A phenylalanine on one helix marks the centre of this site on the large ribosomal subunit protein uL11, from an unclassified Candidatus Bathyarchaeota. Around it lie proline-bearing strands, loops and further helices, all faced by a two-helix minibinder. The structures and binding effects described here come from prediction, not measurement.

Target: MVEKKFNFIVPGGGATGGPPIGPALGPMGVNIMQIVAEINKQTGEYKGTPVPVDVFIDTDTRAFSVKVGMLSTFALLTQAVGIQKGSGTPHSAKVGDLAFDQLVSVAKKKKAGLYAASLKAAAREVLGTCHSMGVTVDGKPAKEVQDLIKSGAYDAQLKED

Starting binder: SEEERRELKAMLENDLKMLKLFKKMAAAADDGDDSEEARARRARMERLMKAFEDYLMEELRKQ

Computed backbone of the complex, before any changes:
């Protein structure tokens, strides 16, 4: 049994049988449109963002599987605060606010794409991104929230099971 | 810790790669809507992408 791995970047929910997927997978003798459909199924919640995907093909059986790779922090945050849906006020300098639970949800999605990543490391990256974009957390500046994490105020919510 | 630093660097590198692709996708998806609301949305997104890129470059320099 030989498994071949292919890496693609697709618009979420918008993969097609054209380049690069069609030409890359055509020589494998697989049902390209079935693979495209599975990609779109797994990436549909990330419409409007590039999503890395891995396609694995068993060269003997031509069975396939699709795995979503490491998601962009920018894409996850803009989705969470509603910027991509047009639900904010585009003329305002204020970008949005996250509940801490939403921040944890983003960090868990980010961690899932990095098998060995700790939740604290993922949360730290998400908070740094919030700071850079002007997104507040629980109505506080992201830096204040990082200080609260260092003091242990959010340890229960950051506990990994 | 060293493991956390390595993980952070990998996340930052992936985010920079994805941001470059996001910019290309946004440019290709321009529908030509020239309303005041559409221009404001594009301007805000451009500001956010630049701020995020600047953040990523600085954080990677620290690693």
């Amino acid at each position: 049994m030989v498994e071949k791995k292919f890496n693609f970047i697709v618009p979420g929910g918008g993969a097609t049988g054209g380049p690069p997927i069609g030409p890359a997978l055509g020589p494998m003798g697989v049902n390209i449109m079935q693979i495209v459909a599975e990609i779109n199924k797994q990436t549909g919640e990330y419409k409007g963002t590039p999503v890395p995907v891995d396609v694995f093909i068993d060269t003997d059986t031509r069975a396939f599987s699709v795995k979503v790779g490491m998601l962009s922090t920018f894409a996850l945050l803009t989705q969470a605060v509603g910027i991509q849906k047009g639900s904010g006020t585009p003329h305002s300098a204020k970008v949005g606010d996250l509940a801490f639970d939403q921040l944890v949800s983003v960090a868990k999605k980010k961690k899932a794409g990095l098998y060995a990543a700790s939740l604290k490391a993922a949360a730290r990256e998400v908070l740094g991104t919030c700071h850079s974009m002007g997104v507040t957390v629980d109505g506080k500046p992201a830096k204040e929230v990082q200080d609260l994490i260092k003091s242990g105020a959010y340890d229960a919510q950051l506990k990994e099971d | 810790s060293e493991e956390e630093r390595r993980e952070l660097k990998a996340m930052l590198e992936n985010d920079l790669k994805m941001l470059k692709l996001f910019k290309k996708m946004a440019a290709a998806a321009d529908d030509g809507d020239d309303s005041e609301e559409a221009r404001a949305r594009r301007a805000r997104m451009e500001r956010l992408m630049k701020a995020f890129e600047d953040y990523l470059m600085e954080e990677l320099r620290k690693q």

That phenylalanine is target F74. Each candidate mutates the binder and is compared with the current lead, initially the starting design. Mutations come in pairs, so explanations are inferences.

## Candidate 1

M11→K + Y55→A alters both helices. Binder M11 lies against target K110, L114, A121, A122 and E125, and Y55 against target G128 and S132. By the model, binding is less likely. No reliable pose emerges; lysine may be repelled by K110, while alanine gives up the ring's surface.

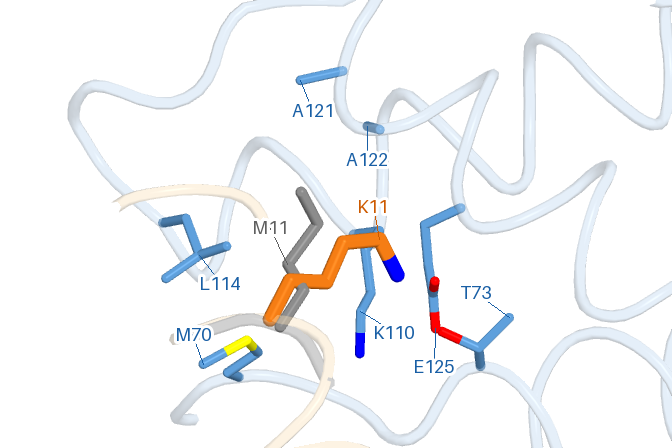
M11→K on the earlier pose near target K110, L114 and E125, with the old side chain gray, the new orange and target residues blue. Here and below, any dashes link polar atoms that lie close in one sampled model; the text follows the consensus of the predictions, so the two can differ.

## Candidate 2

M11→Q + Y55→L replaces the same methionine and tyrosine. Again the model finds binding less likely, and cannot place the binder with confidence. Glutamine is uncharged, so repulsion cannot explain both results; losing methionine's nonpolar packing or the flat ring could.

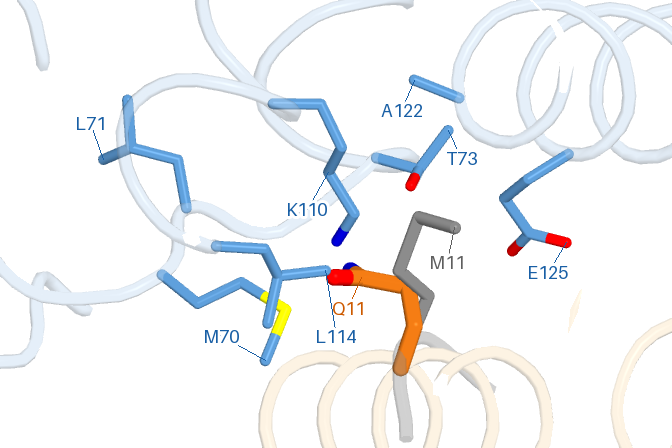
M11→Q on the earlier pose near target K110, L114 and E125.

## Candidate 3

In D15→Y + E37→N, the outgoing aspartate hydrogen-bonds to target T73, including its backbone, and forms a salt bridge with target K110, although like-charged target E125 is close. Binder E37 grazes target P90 and H91. The modelled likelihood of binding is about unchanged, and the lead stays. The pose differs, however: Y15 meets target N7, I9 and P52 and hydrogen-bonds to D54, while N37 has no lasting contact. This says little about tyrosine's fit in the original site.

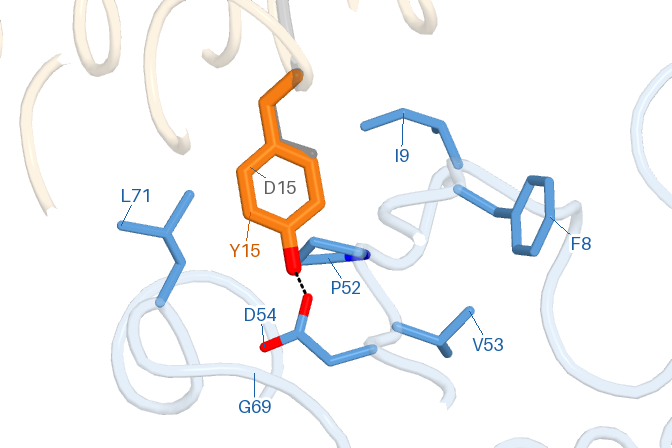
D15→Y, with the old binder laid onto the new pose, near target I9, P52 and D54.

## Candidate 4

R44→F + L48→M changes the second helix. R44 rests on target P90 and hydrogen-bonds to the T89 backbone; L48 nestles among target F74, I83, V95 and M133. This candidate is predicted less likely to bind. Its pose is uncertain. Phenylalanine cannot make arginine's hydrogen bond, and flexible methionine may fit the pocket less well.

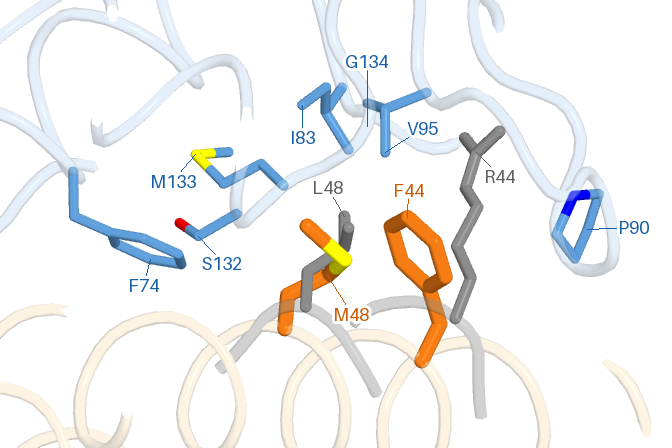
R44→F + L48→M near target F74, I83, P90, V95 and M133.

## Candidate 5

N14→L + E36→S replaces an asparagine that touches target M70 and hydrogen-bonds to its backbone, and a glutamate that brushes target H91. Binding becomes less likely in the model. With no dependable pose, the cause is unclear, though leucine cannot supply that hydrogen bond.

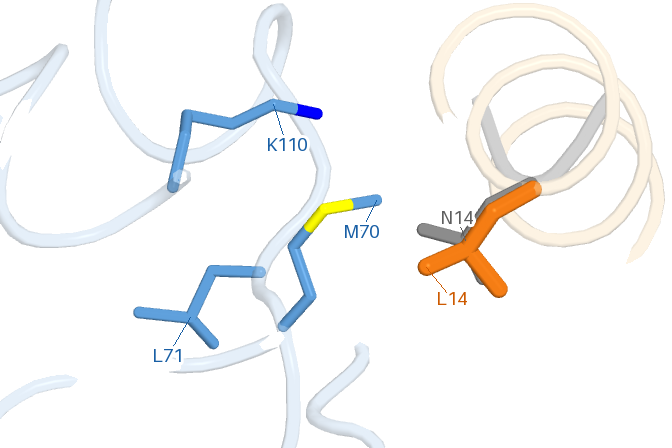
N14→L near target M70, L71 and K110.

## Candidate 6

D15→L + A40→G removes the aspartate's links to target T73 and K110 and the alanine's contact with target P90 and H91. The model rates binding less likely. It settles on no pose, perhaps because leucine leaves polar partners unsatisfied and glycine weakens the helix.

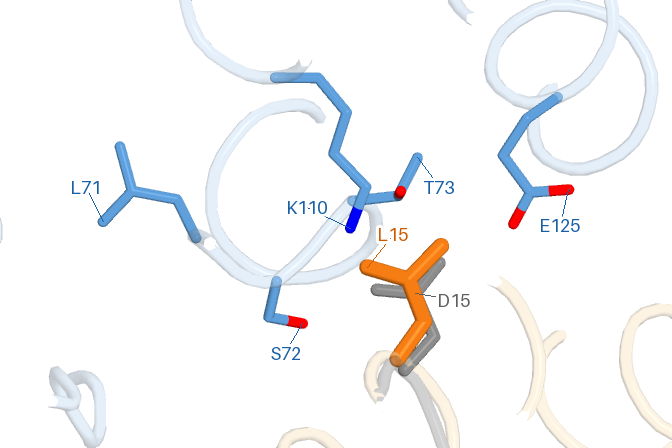
D15→L on the earlier pose near target T73, K110 and E125.

## Candidate 7

R44→Q + F52→N exchanges the arginine at target T89 and P90, and a phenylalanine lying against target F74 and T129. The result is far more likely to bind, by the model, and becomes the current lead. Q44 keeps the P90 contact; N52 still touches F74 and hydrogen-bonds to target S132. Binder E4 and E7 also gain contacts around target L114 to S118. Smaller amides may let the helices seat better, but neither mutation can be credited alone.

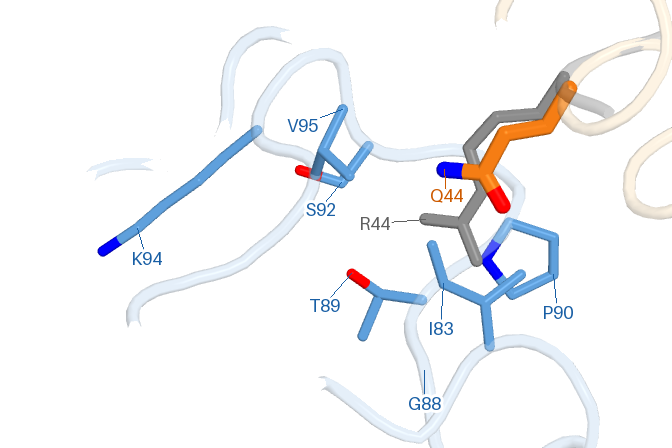
R44→Q near target T89, P90 and S92.

## Candidate 8

With D15→Y + M49→Q, the aspartate held by target T73 and K110 goes, as does a methionine against target F74. Predicted binding is far less likely. This time tyrosine comes with no credible pose. The lost polar network and a more polar neighbour for F74 may both contribute.

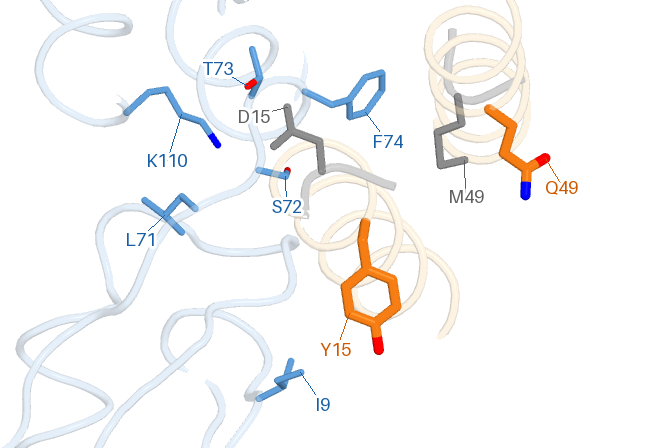
D15→Y + M49→Q on the earlier pose near target T73, F74 and K110.

## Candidate 9

M18→T + Q44→D shortens a methionine spanning target I9, P50, P52 and S72, and the glutamine on target P90. The model judges this pair less likely to bind. D44 retains P90, but T18 reaches only S72, suggesting that the target's nonpolar strands need a longer side chain.

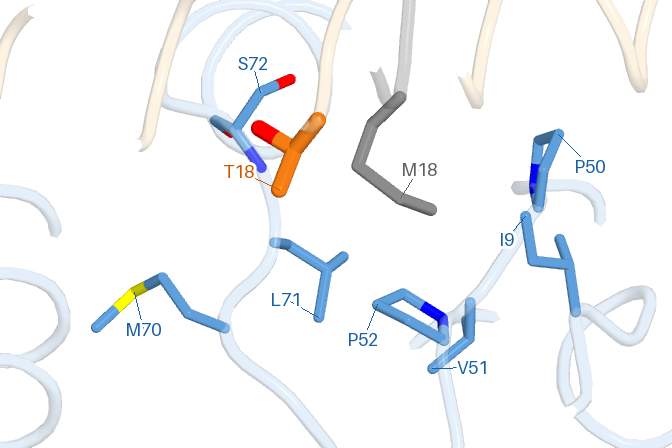
M18→T near target I9, P50, P52 and S72.

## Candidate 10

L8→M + D15→N affects a leucine against target A117 and the aspartate joining target T73 and K110. Binding is far less likely, by the model. No firm pose is found. Asparagine keeps aspartate's size but cannot form the salt bridge, which hints that charge matters, though M8 may share responsibility.

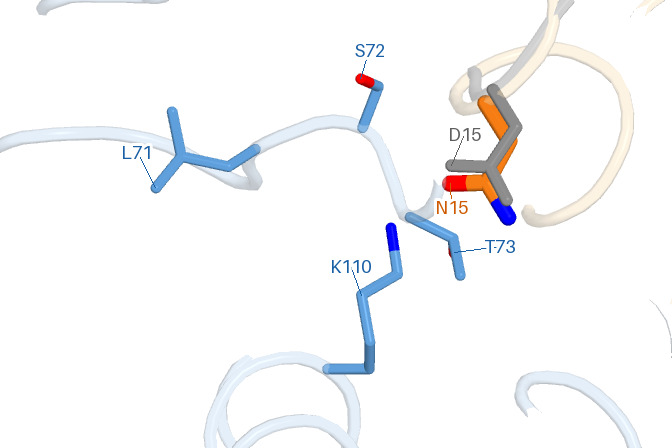
D15→N on the earlier pose near target S72, T73 and K110.

## Candidate 11

A51→L + Y55→R replaces an alanine skimming target S132 and the tyrosine on target G128 and S132. The model makes this candidate far less likely to bind. Yet R55 keeps those contacts, forms a salt bridge with target E125 and hydrogen-bonds to T129 and the G128 backbone; L51 still only skims S132. The contacts do not explain the decline.

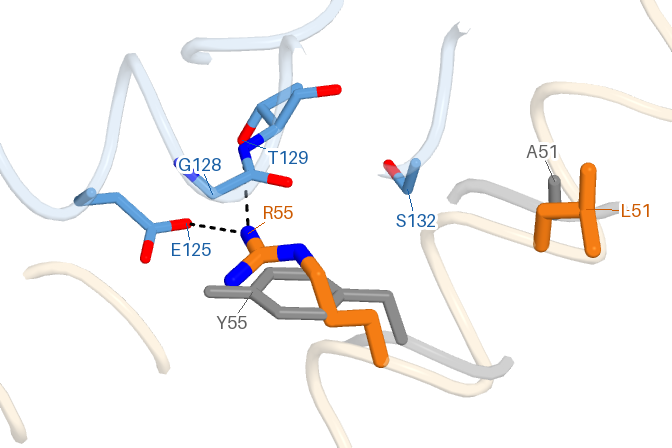
A51→L + Y55→R near target E125, G128, T129 and S132.

## Candidate 12

Before E7→F + A40→L, the glutamate hydrogen-bonds to the backbone of target Y115, A116 and A117, and the alanine touches target P90 and H91. The predicted chance of binding falls. F7 lies against target K111, L114, A117, A121 and A122, while L40 keeps only P90. Nonpolar packing may be a poor substitute for a carboxylate that satisfies the loop's backbone.

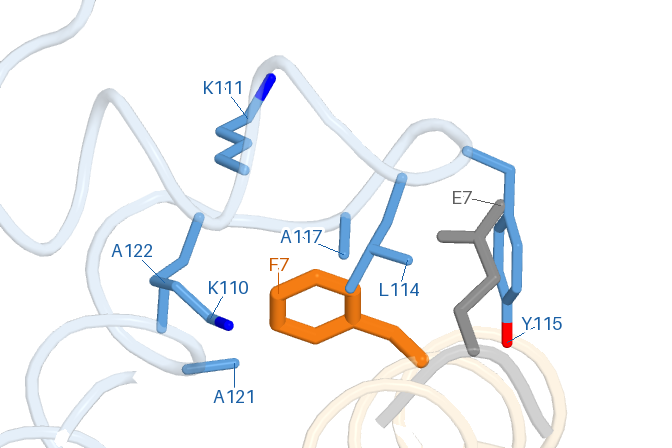
E7→F near target K111, L114, Y115 and A117.

## Candidate 13

N14→F + Q44→S changes the asparagine bonded to the backbone of target M70 and the glutamine on target P90. By the model, it is less likely to bind. F14 touches M70 without the hydrogen bond, and S44 has no steady contact, probably being too short.

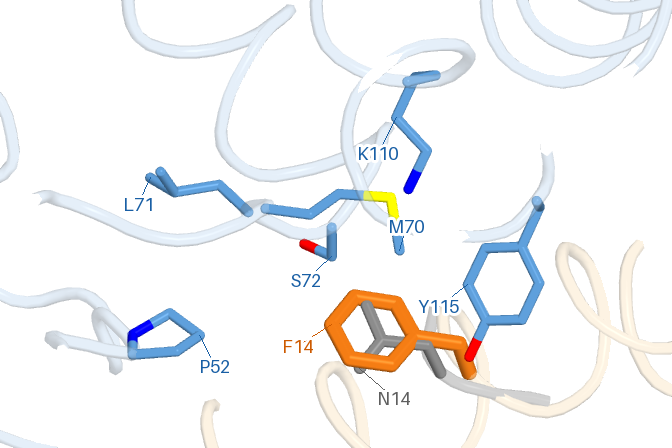
N14→F near target P52, M70 and L71.

## Candidate 14

E4→A + F22→L trims the first helix's side chains. E4 touches target A116 and A117 and hydrogen-bonds to the S118 backbone; F22 contacts target T49, P50 and F74. The model finds binding more likely, making this the current lead. A4 retains both alanine contacts, and L22 retains P50 and F74. Neither the hydrogen bond nor the ring seems necessary, but the contacts offer no clear reason for the gain.

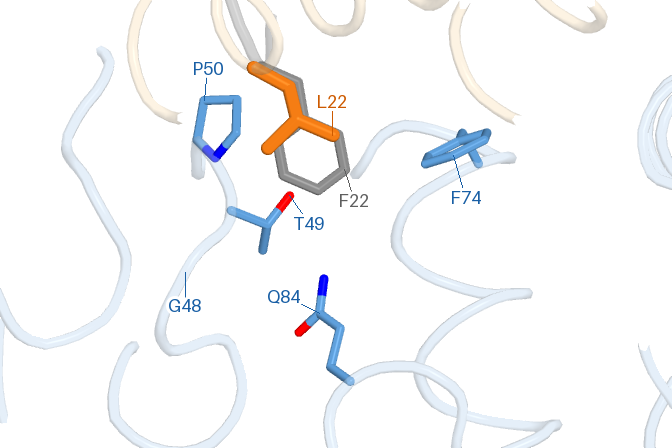
F22→L near target T49, P50 and F74.

## Candidate 15

K17→Y + L22→R replaces a lysine at the edge of target I9 and the leucine against target P50 and F74. Binding is less likely according to the model. Y17 remains marginal, while R22 keeps leucine's contacts, adds target T49 and hydrogen-bonds to T78. Binder N14 loses its bond to target M70, but the cause of the decline is uncertain.

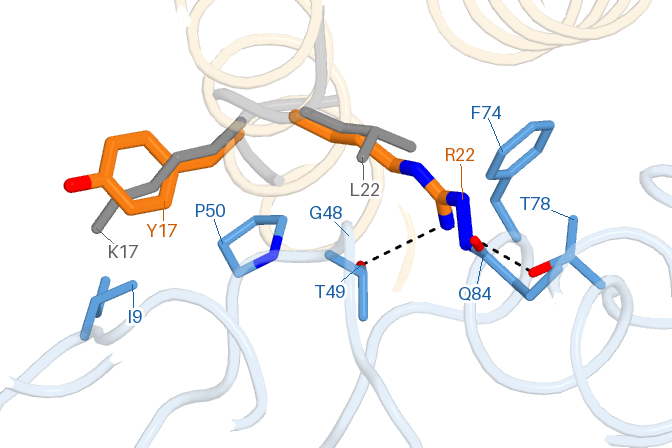
K17→Y + L22→R near target I9, P50, F74 and T78.

## Candidate 16

L22→K + Y55→H revisits the leucine on target P50 and F74 and the tyrosine on target G128 and S132. More likely to bind, by the model, this becomes the current lead. K22 preserves the packing and hydrogen-bonds to the backbone of target G48. H55 adds target T129 and a hydrogen bond to E125. Both may profit from combining packing with polarity, although arginine also offered that at each position. Binder N14 again loses its hydrogen bond, so that loss is tolerable.

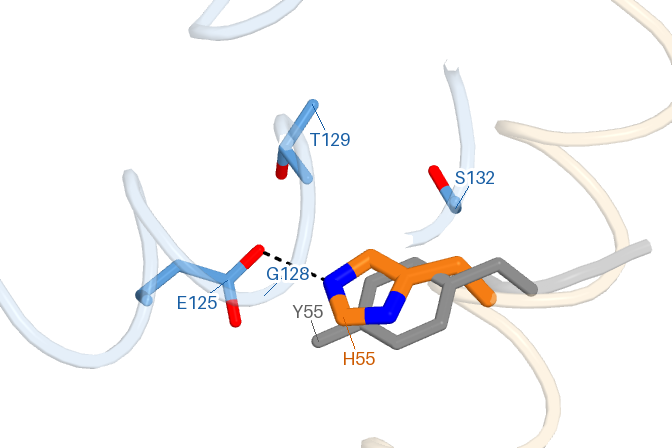
Y55→H near target E125, G128, T129 and S132.

## Candidate 17

D15→S + L48→F alters the aspartate at target S72, T73 and K110 and the leucine among target F74, I83, V95 and M133. The modelled prospect of binding drops sharply. No convincing pose remains; serine lacks the charge, and phenylalanine may crowd the pocket.

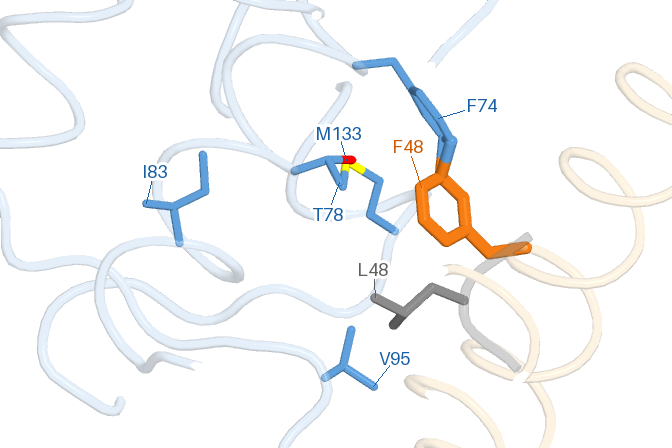
L48→F near target F74, I83, V95 and M133.

## Candidate 18

E7→Y + D15→P removes the carboxylates bonded to the target's Y115–A117 backbone and to its T73 and K110. The model considers binding far less likely. It cannot place the binder reliably, plausibly because both polar networks are lost and proline disrupts the helix.

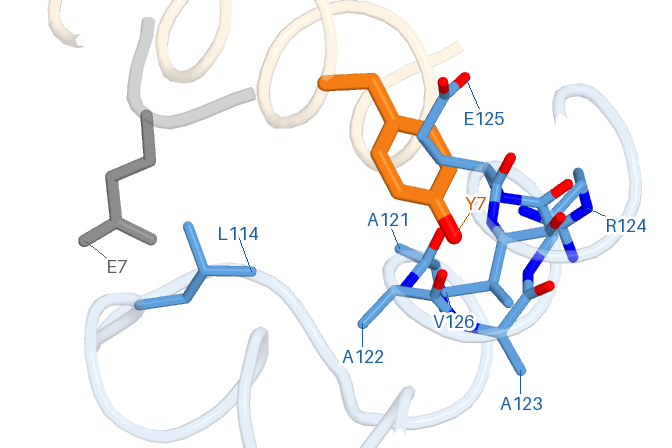
E7→Y on the earlier pose near target L114, A121 and A122.

## What the site asks of a binder

Candidate 16 is the best overall, carrying E4→A + F22→K + R44→Q + F52→N + Y55→H relative to the start. By the model it is far more likely to bind than the starting design, and its interface is confidently predicted.

Final binder: SEEARRELKAMLENDLKMLKLKKKMAAAADDGDDSEEARARRAQMERLMKANEDHLMEELRKQ

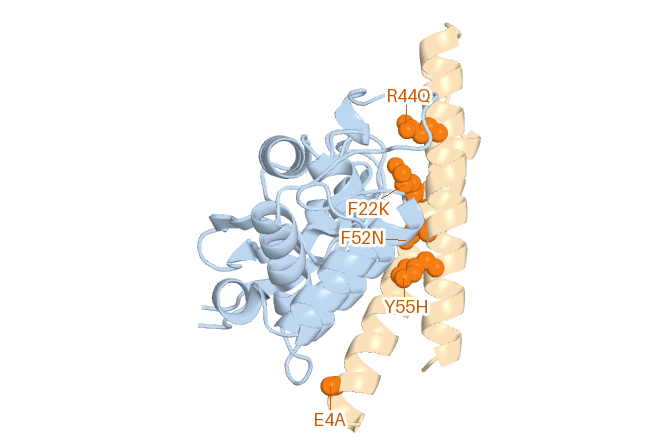
The final complex, with the target pale blue, the binder pale orange and side chains that differ from the start as orange spheres.

The predictions favor a nonpolar centre held by well-placed polar groups. Binder M45, L48 and M49 cover target F74, with leucine suiting the pocket beside I83, V95 and M133. Binder M18, L21 and M25 cover the patch around target P50, and M11 lies against target K110 and E125. Aspartate is favored at binder position 15, for target T73 and K110, and glutamate at 7, for the target's Y115–A117 backbone.

Around these, the predictions favor alanine at binder position 4, lysine at 22, glutamine at 44, asparagine at 52 and histidine at 55, each supported only as part of a pair. They disfavor pairs that remove the carboxylates at 7 or 15, shorten M18, make M11 polar, replace L48, or put arginine at 22 or 55. Extra contacts alone do not ensure better predicted binding.